A lone phenylalanine sits among several methionines on a largely helical patch of the target, a putative sterol carrier protein from Mesorhizobium. The binder is a 92-residue miniprotein. Nothing here is measured in a lab: every structure and every outcome comes from computer prediction.

Target sequence, possibly one domain of the protein: MSVQEIADKIRSRVASAGFDRSVKFDTGADGVIVIDGATISTDDAPADCTIKLSLDDLDSLISGELNPTMAFMTGKIKVEGDMSVAMALSQLIG

Starting binder: SDDDDDEDEEIAIRAALLIKLFVENGDKDAAAEVFANFKKRMEAKKSGVSFKYYEKGGRIYFIVRRRDGKKFRAEYDRARKEFSPWKEVKLQ

Predicted starting complex, target first:
């Protein structure tokens, strides 16, 4: 349920994929997950793309229960910065 | 009611952005799925907002019609990978 638990769930996928941009999941008061290249951290840092959503929606996205395109279309997630980075990441997680 | 229409217009604009990104990546099936999902949602809520897109001459054209009848058009040039800003167009 925590951002640390979610980061741990996806760490190996991020590390093996060789992602060459940076993305931040920003759940507000519940914390952040910053993916920069092959590394993942819960320490806040700037990123090429910021995805704002609730912690529950982040967990649902990572588990495959929430469709990322529907989440974006309906406003459950908000994307700031380079949207192509968010799209590349969604293919990685899916 | 008025708040719902603003949401529907924003959803249409977001759908156009997704369609453009999927077409850029050559994923026609994903683009069609976005359009189908948008259409189902608008029909289910009986929204006054509509969205259409079509390809012509290597460009993708997007048209959003707002509840008040005003239409906004954007176009994407697939060969040059250039996207125009949204501009109001005459009702046709």
């Amino acid at each position: 349920m925590s951002v640390q638990e979610i980061a741990d769930k996806i760490r190996s996928r991020v590390a093996s994929a060789g992602f060459d941009r940076s993305v931040k999941f920003d759940t507000g008061a519940d914390g952040v997950i910053v993916i920069d290249g092959a590394t993942i951290s819960t320490d806040d840092a700037p990123a090429d793309c910021t995805i704002k959503l609730s912690l529950d929606d982040l967990d649902s996205l990572i588990s495959g229960e929430l469709n990322p395109t529907m989440a974006f279309m309906t406003g459950k997630i908000k994307v700031e910065g380079d949207m192509s980075v968010a799209m590349a990441l969604s293919q990685l997680i899916g | 009611s008025d708040d719902d229409d603003d949401e529907d217009e924003e959803i249409a604009i977001r759908a156009a952005l997704l369609i453009k990104l999927f077409v850029e990546n050559g994923d026609k099936d994903a683009a069609a799925e976005v359009f189908a999902n948008f259409k189902k949602r608008m029909e289910a809520k009986k929204s006054g907002v509509s969205f259409k897109y079509y390809e012509k001459g290597g460009r993708i054209y997007f048209i959003v019609r707002r509840r008040d009848g005003k239409k906004f058009r954007a176009e994407y040039d697939r060969a040059r990978k250039e996207f125009s800003p949204w501009k109001e167009v005459k009702l046709q």

The starting binder has no reliably modelled position on the target. Each candidate is made from the running best and compared with it.

What does Leu21→Met + Asn37→Leu, with one mutation in each of the binder's first two helices, do to the starting design?

Prediction: The candidate scores above the start, and both mutations are carried forward. A defined complex now appears, with Met21 against the target's Met83, Ser84 and Met87, and Leu37 against its Thr69 and Met70. Flexible methionine and nonpolar leucine plausibly suit these greasy surfaces, but because they arrive together, neither can take the credit alone.

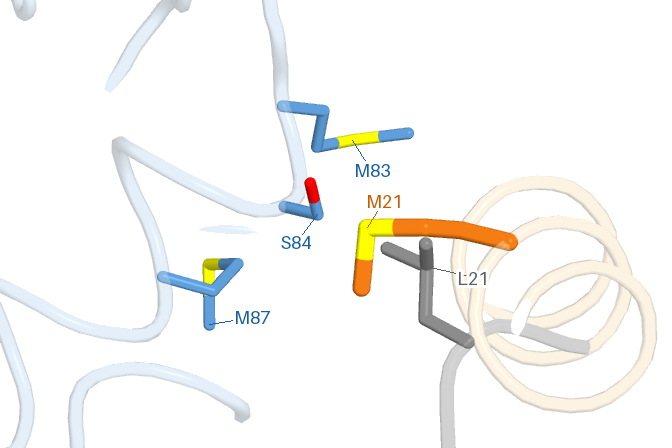
Leu21→Met beside the target's Met83, Ser84 and Met87, with the old side chain gray, the new one orange and target residues blue. Each close-up shows one of several predicted models, with close polar atoms joined by dashes; the discussion ignores those that don't recur across predictions.

How does the binder fare with Met21→Phe?

Prediction: Predicted affinity decreases, so Met21 stays. The ring reaches the same target residues, Met83, Ser84 and Met87, but elsewhere on helix 1, Ile11 loses the target's Thr74 and Leu18 loses its Thr69 and Met83. A rigid ring may nudge the helix out of place where methionine can bend to fit.

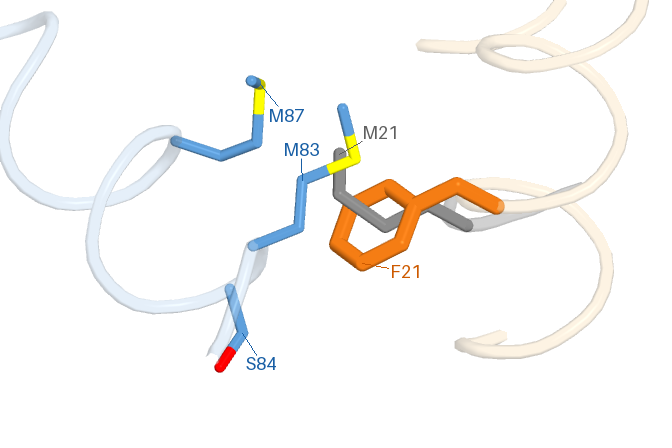
Met21→Phe with the target's Met83, Ser84 and Met87.

What follows from Arg14→Tyr in helix 1?

Prediction: The candidate scores far below the running best and is dropped. Arg14 lies along the target's Phe72, Met73 and Gly75 and hydrogen-bonds to the backbone of Phe72. With tyrosine, no dependable complex is predicted. A stiff ring probably cannot imitate arginine's long, pliable stem and hydrogen-donating tip.

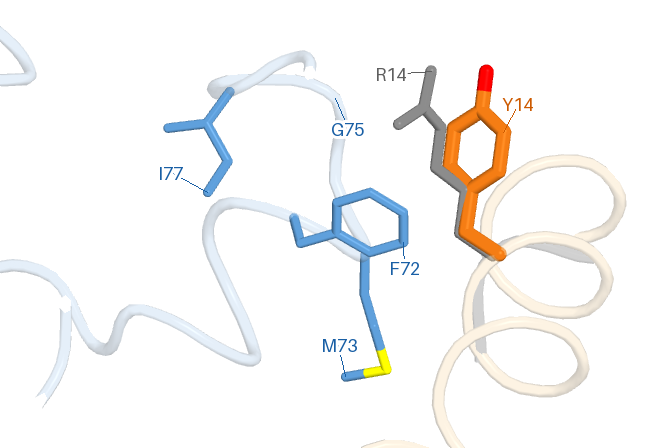
Arg14→Tyr, laid onto the earlier design's pose, with the target's Phe72, Met73, Gly75 and Ile77.

What is the effect of Lys45→Arg in helix 2?

Prediction: The predicted effect is positive, and Arg45 joins the running best. Both side chains are positively charged, and neither touches the target consistently. The only change at the interface is that Arg14 slips off the target's Gly75, so the contacts do not explain the gain.

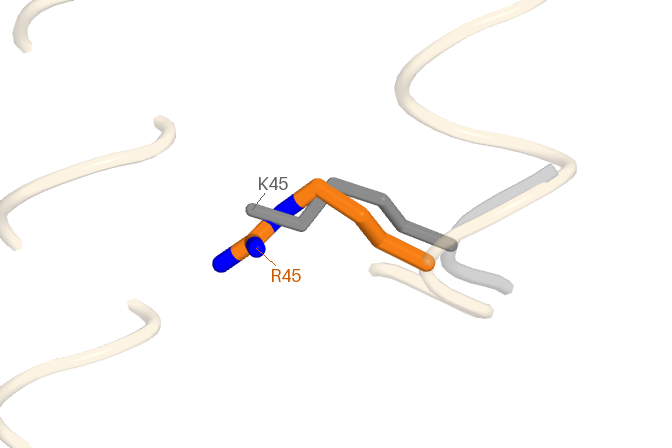
Lys45→Arg, with no target residue near enough to draw.

How does Arg14→Met + Arg41→Gln compare with the running best?

Prediction: It underperforms in silico by a wide margin, and both arginines stay. Arg14 had rested on the target's Phe72 and Met73, and Arg41, in helix 2, on its Met70 and Thr74. The candidate has no credible binding position. Both replacements are shorter and uncharged, and the damage cannot be divided between them.

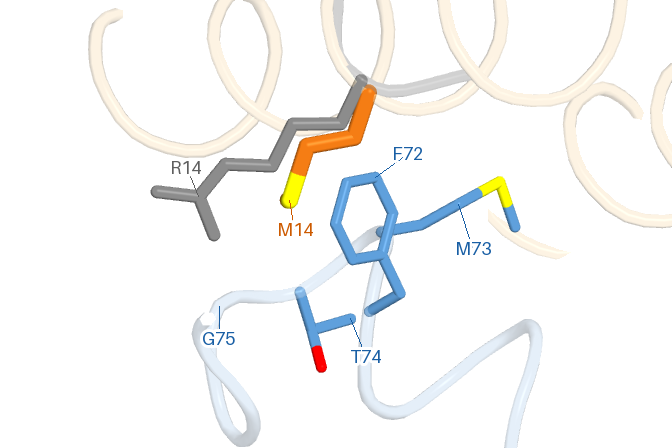
Arg14→Met, laid onto the earlier design's pose, with the target's Phe72, Met73, Thr74 and Gly75.

What happens with Leu17→Gly in helix 1?

Prediction: The mutation is expected to reduce affinity and is not kept. Leu17 only grazes the target's Met83, and glycine makes no lasting contact. Arg14 gains a hydrogen bond to the backbone of the target's Met73, yet the design still falls behind. Glycine tends to loosen helices, which may matter more than the small lost contact.

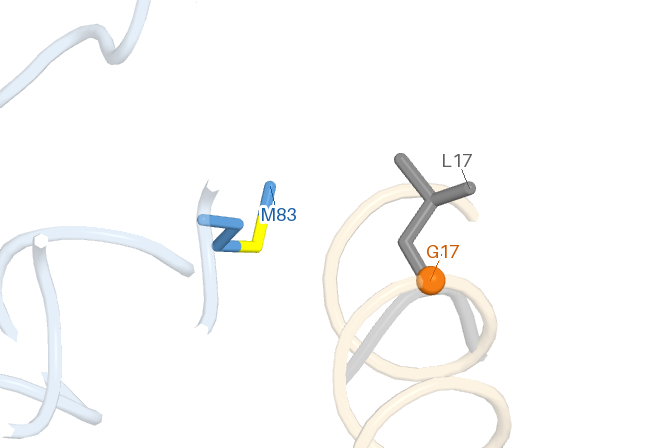
Leu17→Gly with the target's Met83.

Where does Ala15→Ile, also in helix 1, leave the design?

Prediction: Predicted affinity decreases sharply, and alanine is retained. The methyl group of Ala15 sits against the target's Met73, whereas the isoleucine version finds no trustworthy pose. Isoleucine is nonpolar too, so its branched bulk is the likely obstacle at a spot where the two proteins come close.

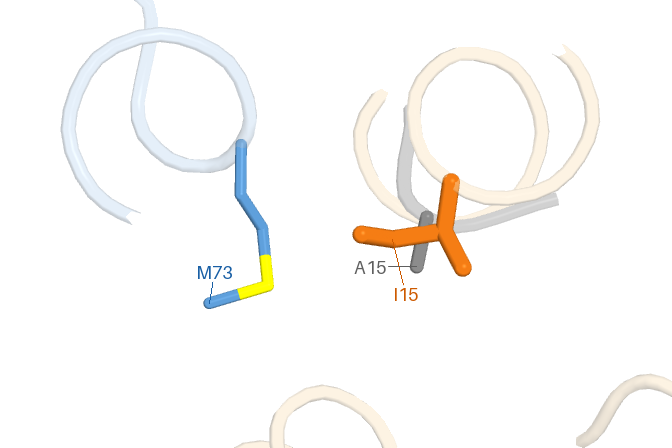
Ala15→Ile with the target's Met73.

What does Arg14→Ala do?

Prediction: The predicted effect is strongly negative, and Arg14 remains. Alanine removes the long side chain that covered the target's Phe72 and Met73, and the complex can no longer be modelled with confidence. Since a small residue fares as badly as tyrosine, crowding alone seems an inadequate explanation. Arginine's reach and polar tip probably contribute something of their own.

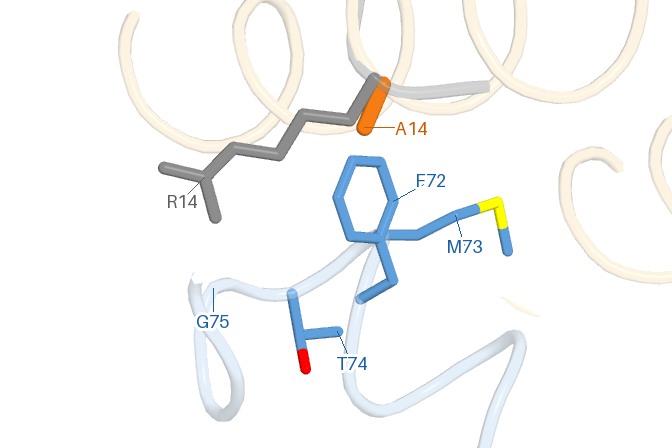
Arg14→Ala, laid onto the earlier design's pose, with the target's Phe72, Met73, Thr74 and Gly75.

How does Phe38→Ile in helix 2 turn out?

Prediction: It scores below the running best, so Phe38 is kept. Either side chain just brushes the target's Met73, leaving the loss unexplained by contacts. One possibility is that phenylalanine's shape supports the packing of the binder's own helices.

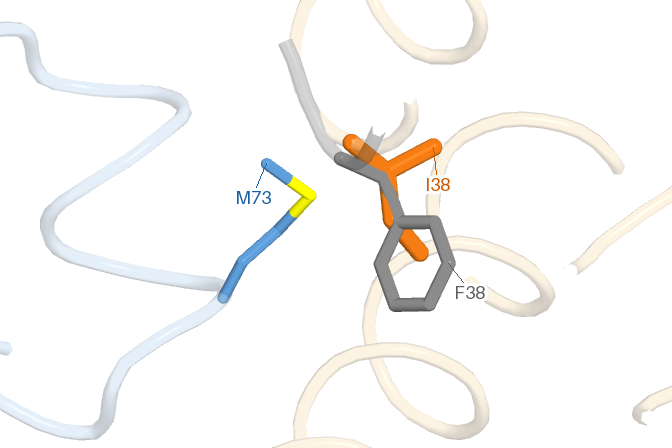
Phe38→Ile with the target's Met73.

What comes of the charge reversal Asp29→Arg in helix 2?

Prediction: This candidate outperforms the running best in silico and replaces it. Neither residue has a persistent contact with the target. The target sequence has more acidic than basic residues, so a less negative binder might suit it, but no modelled contact backs that idea.

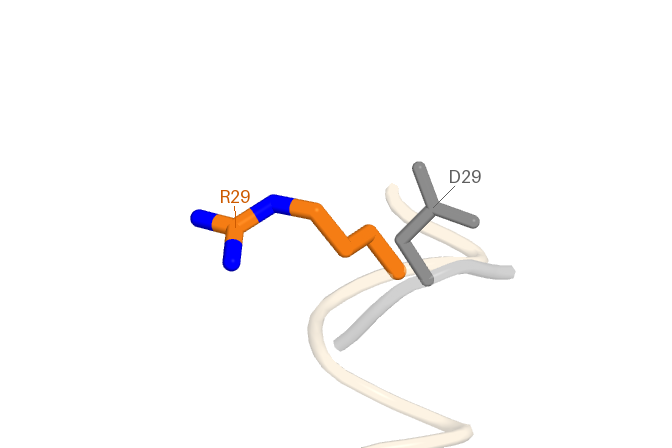
Asp29→Arg, with no target residue near enough to draw.

And what of Ala15→Asp?

Prediction: It is expected to reduce affinity greatly and is discarded. Alanine's contact with the target's Met73 gives way to a model with no settled binding position. Aspartate would press a charge against a nonpolar side chain. It also shares with isoleucine the property of being larger than alanine, so limited room could account for both results.

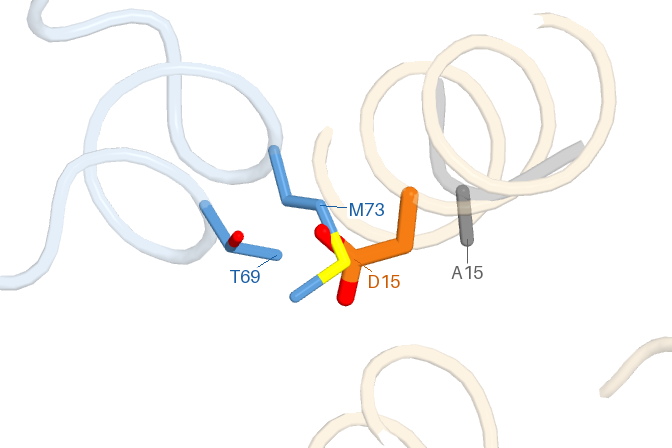
Ala15→Asp, laid onto the earlier design's pose, with the target's Thr69 and Met73.

What is the result of Ile11→Val in helix 1?

Prediction: Predicted affinity is about unchanged, and the running best keeps Ile11. Isoleucine meets the target's Met73 and Thr74, while valine, one carbon smaller, meets only Met73. The reach to Thr74 therefore seems dispensable here, with either branched nonpolar residue serving against the methionine.

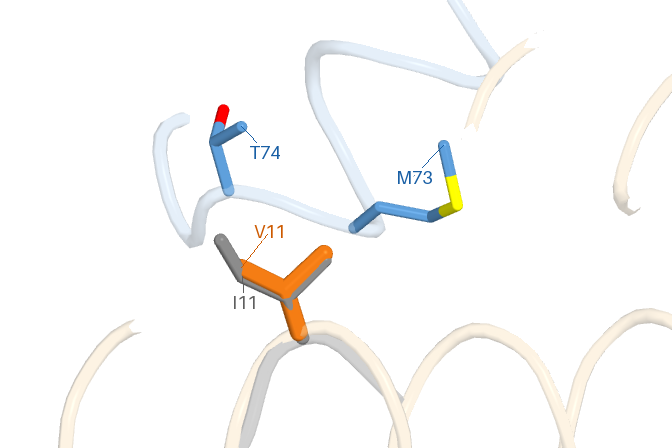
Ile11→Val with the target's Met73 and Thr74.

How does Phe22→Tyr in helix 1 affect the design?

Prediction: The mutation is expected to enhance affinity and is carried forward. Phe22 has no regular contact with the target, but Tyr22 lightly touches its Met87 and Gln91, while the neighboring Met21 lets go of Met87. A ring tipped with a hydroxyl may suit this partly greasy, partly polar edge, although no hydrogen bond is seen.

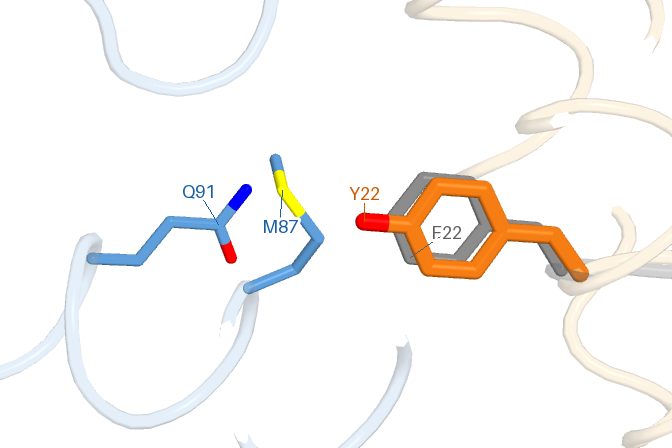
Phe22→Tyr with the target's Met87 and Gln91.

What does the pair Glu10→Asp + Phe38→Trp bring?

Prediction: The candidate scores far below the running best, and neither mutation is kept. In helix 1, Glu10 skims the target's Met73, and the shorter aspartate loses that touch. Trp38 leans more fully on Met73 than phenylalanine does, and Leu18 gains the target's Thr69, but Arg14 loses its hydrogen bond to the Phe72 backbone. The larger ring may disturb the fit around Arg14, though either mutation could be responsible. Added packing does not guarantee a better design.

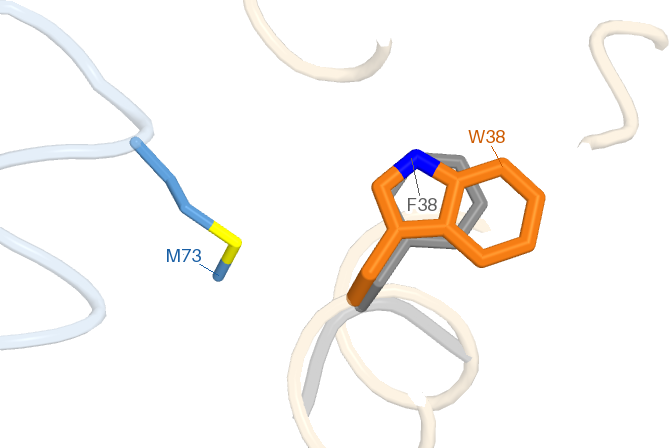
Phe38→Trp with the target's Met73.

What about Leu17→Gln?

Prediction: The predicted effect is roughly neutral, so Leu17 stays. Leucine now makes glancing contact with the target's Phe72 and Met83, and glutamine settles against Phe72 alone. Taken with the glycine result, this suggests that the position benefits from a helix-friendly side chain of some length, which need not be wholly nonpolar.

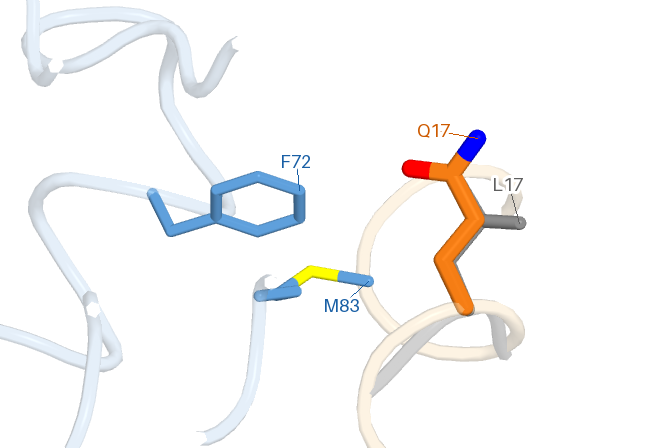
Leu17→Gln with the target's Phe72 and Met83.

How does Ile13→Lys in helix 1 perform?

Prediction: Predicted affinity increases, and the candidate becomes the running best. Neither residue at position 13 stays in touch with the target, but Leu18 picks up the target's Thr69. That contact also appeared in the much poorer Glu10→Asp + Phe38→Trp candidate, so it is not a sufficient explanation. Lysine may help indirectly, through its charge or its compatibility with a helix.

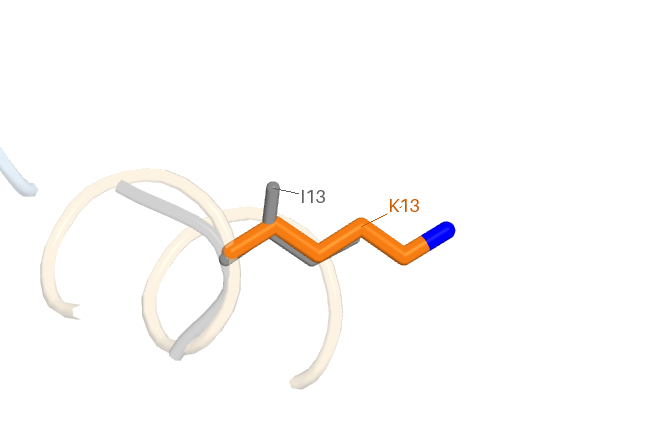
Ile13→Lys, with no target residue near enough to draw.

What does Tyr22→Lys do to the running best?

Prediction: It underperforms badly in silico, and Tyr22 is retained. Lysine still brushes the target's Met87 but misses Gln91, and Leu18 loses the target's Thr69. A charged, flexible chain probably replaces the ring poorly beside methionine. Extra positive charge is evidently not favored everywhere.

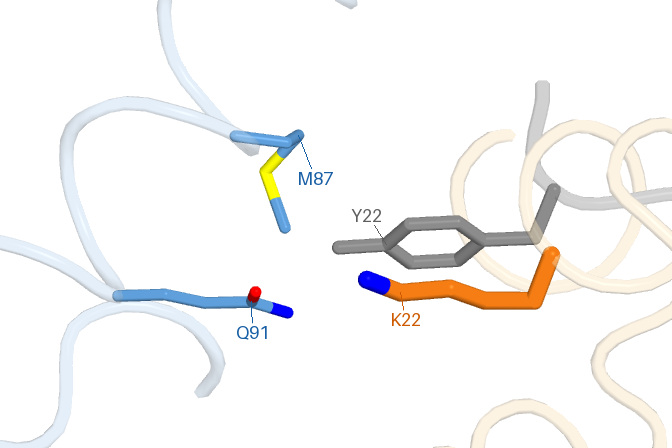
Tyr22→Lys with the target's Met87 and Gln91.

The overall best design carries Ile13→Lys + Leu21→Met + Phe22→Tyr + Asp29→Arg + Asn37→Leu + Lys45→Arg. It scores far above the start, and its interface is predicted with confidence.

Its sequence is: SDDDDDEDEEIAKRAALLIKMYVENGDKRAAAEVFALFKKRMEARKSGVSFKYYEKGGRIYFIVRRRDGKKFRAEYDRARKEFSPWKEVKLQ

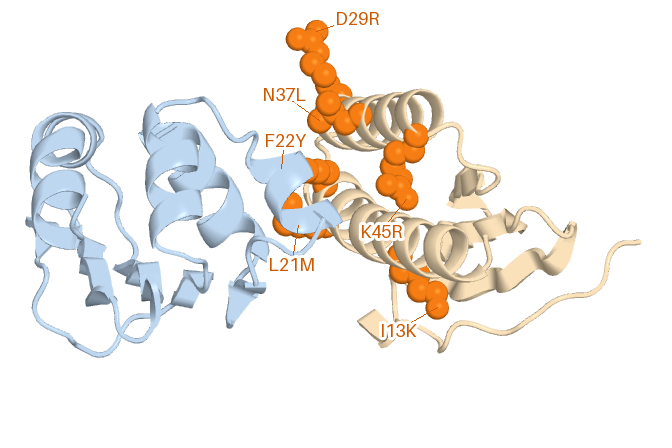
The whole final complex, with the target pale blue, the binder pale orange and the side chains that differ from the start as orange spheres.

For this target, the predictions favor two binder helices laid over a methionine-rich, mostly nonpolar surface. On helix 1, they favor arginine at 14, stretched over the target's Phe72, Met73 and Gly75 and hydrogen-bonded to the Phe72 backbone, and small alanine at 15 against Met73. Isoleucine or valine serves at 11, also on Met73, and leucine or glutamine at 17, on Phe72. Leu18, never mutated, spans the target's Thr69, Phe72, Met83 and Met87, and flexible Met21 covers its Met83 and Ser84. Tyrosine is preferred at 22, although its light contacts are not among those of the final interface.

On helix 2, nonpolar Val34 and Leu37 meet the target's Thr69, while Leu37 and the long Arg41 cover its Met70, with Arg41 also reaching Thr74. None of these three is tested alone. Phenylalanine is preferred to isoleucine at 38. Off the interface, the predictions favor Lys13, Arg29 and Arg45, for reasons the contacts leave open.

The predictions argue most strongly against replacing Arg14, putting bulk or charge at 15, placing lysine at 22, and combining Asp10 with Trp38. They also disfavor glycine at 17 and phenylalanine at 21.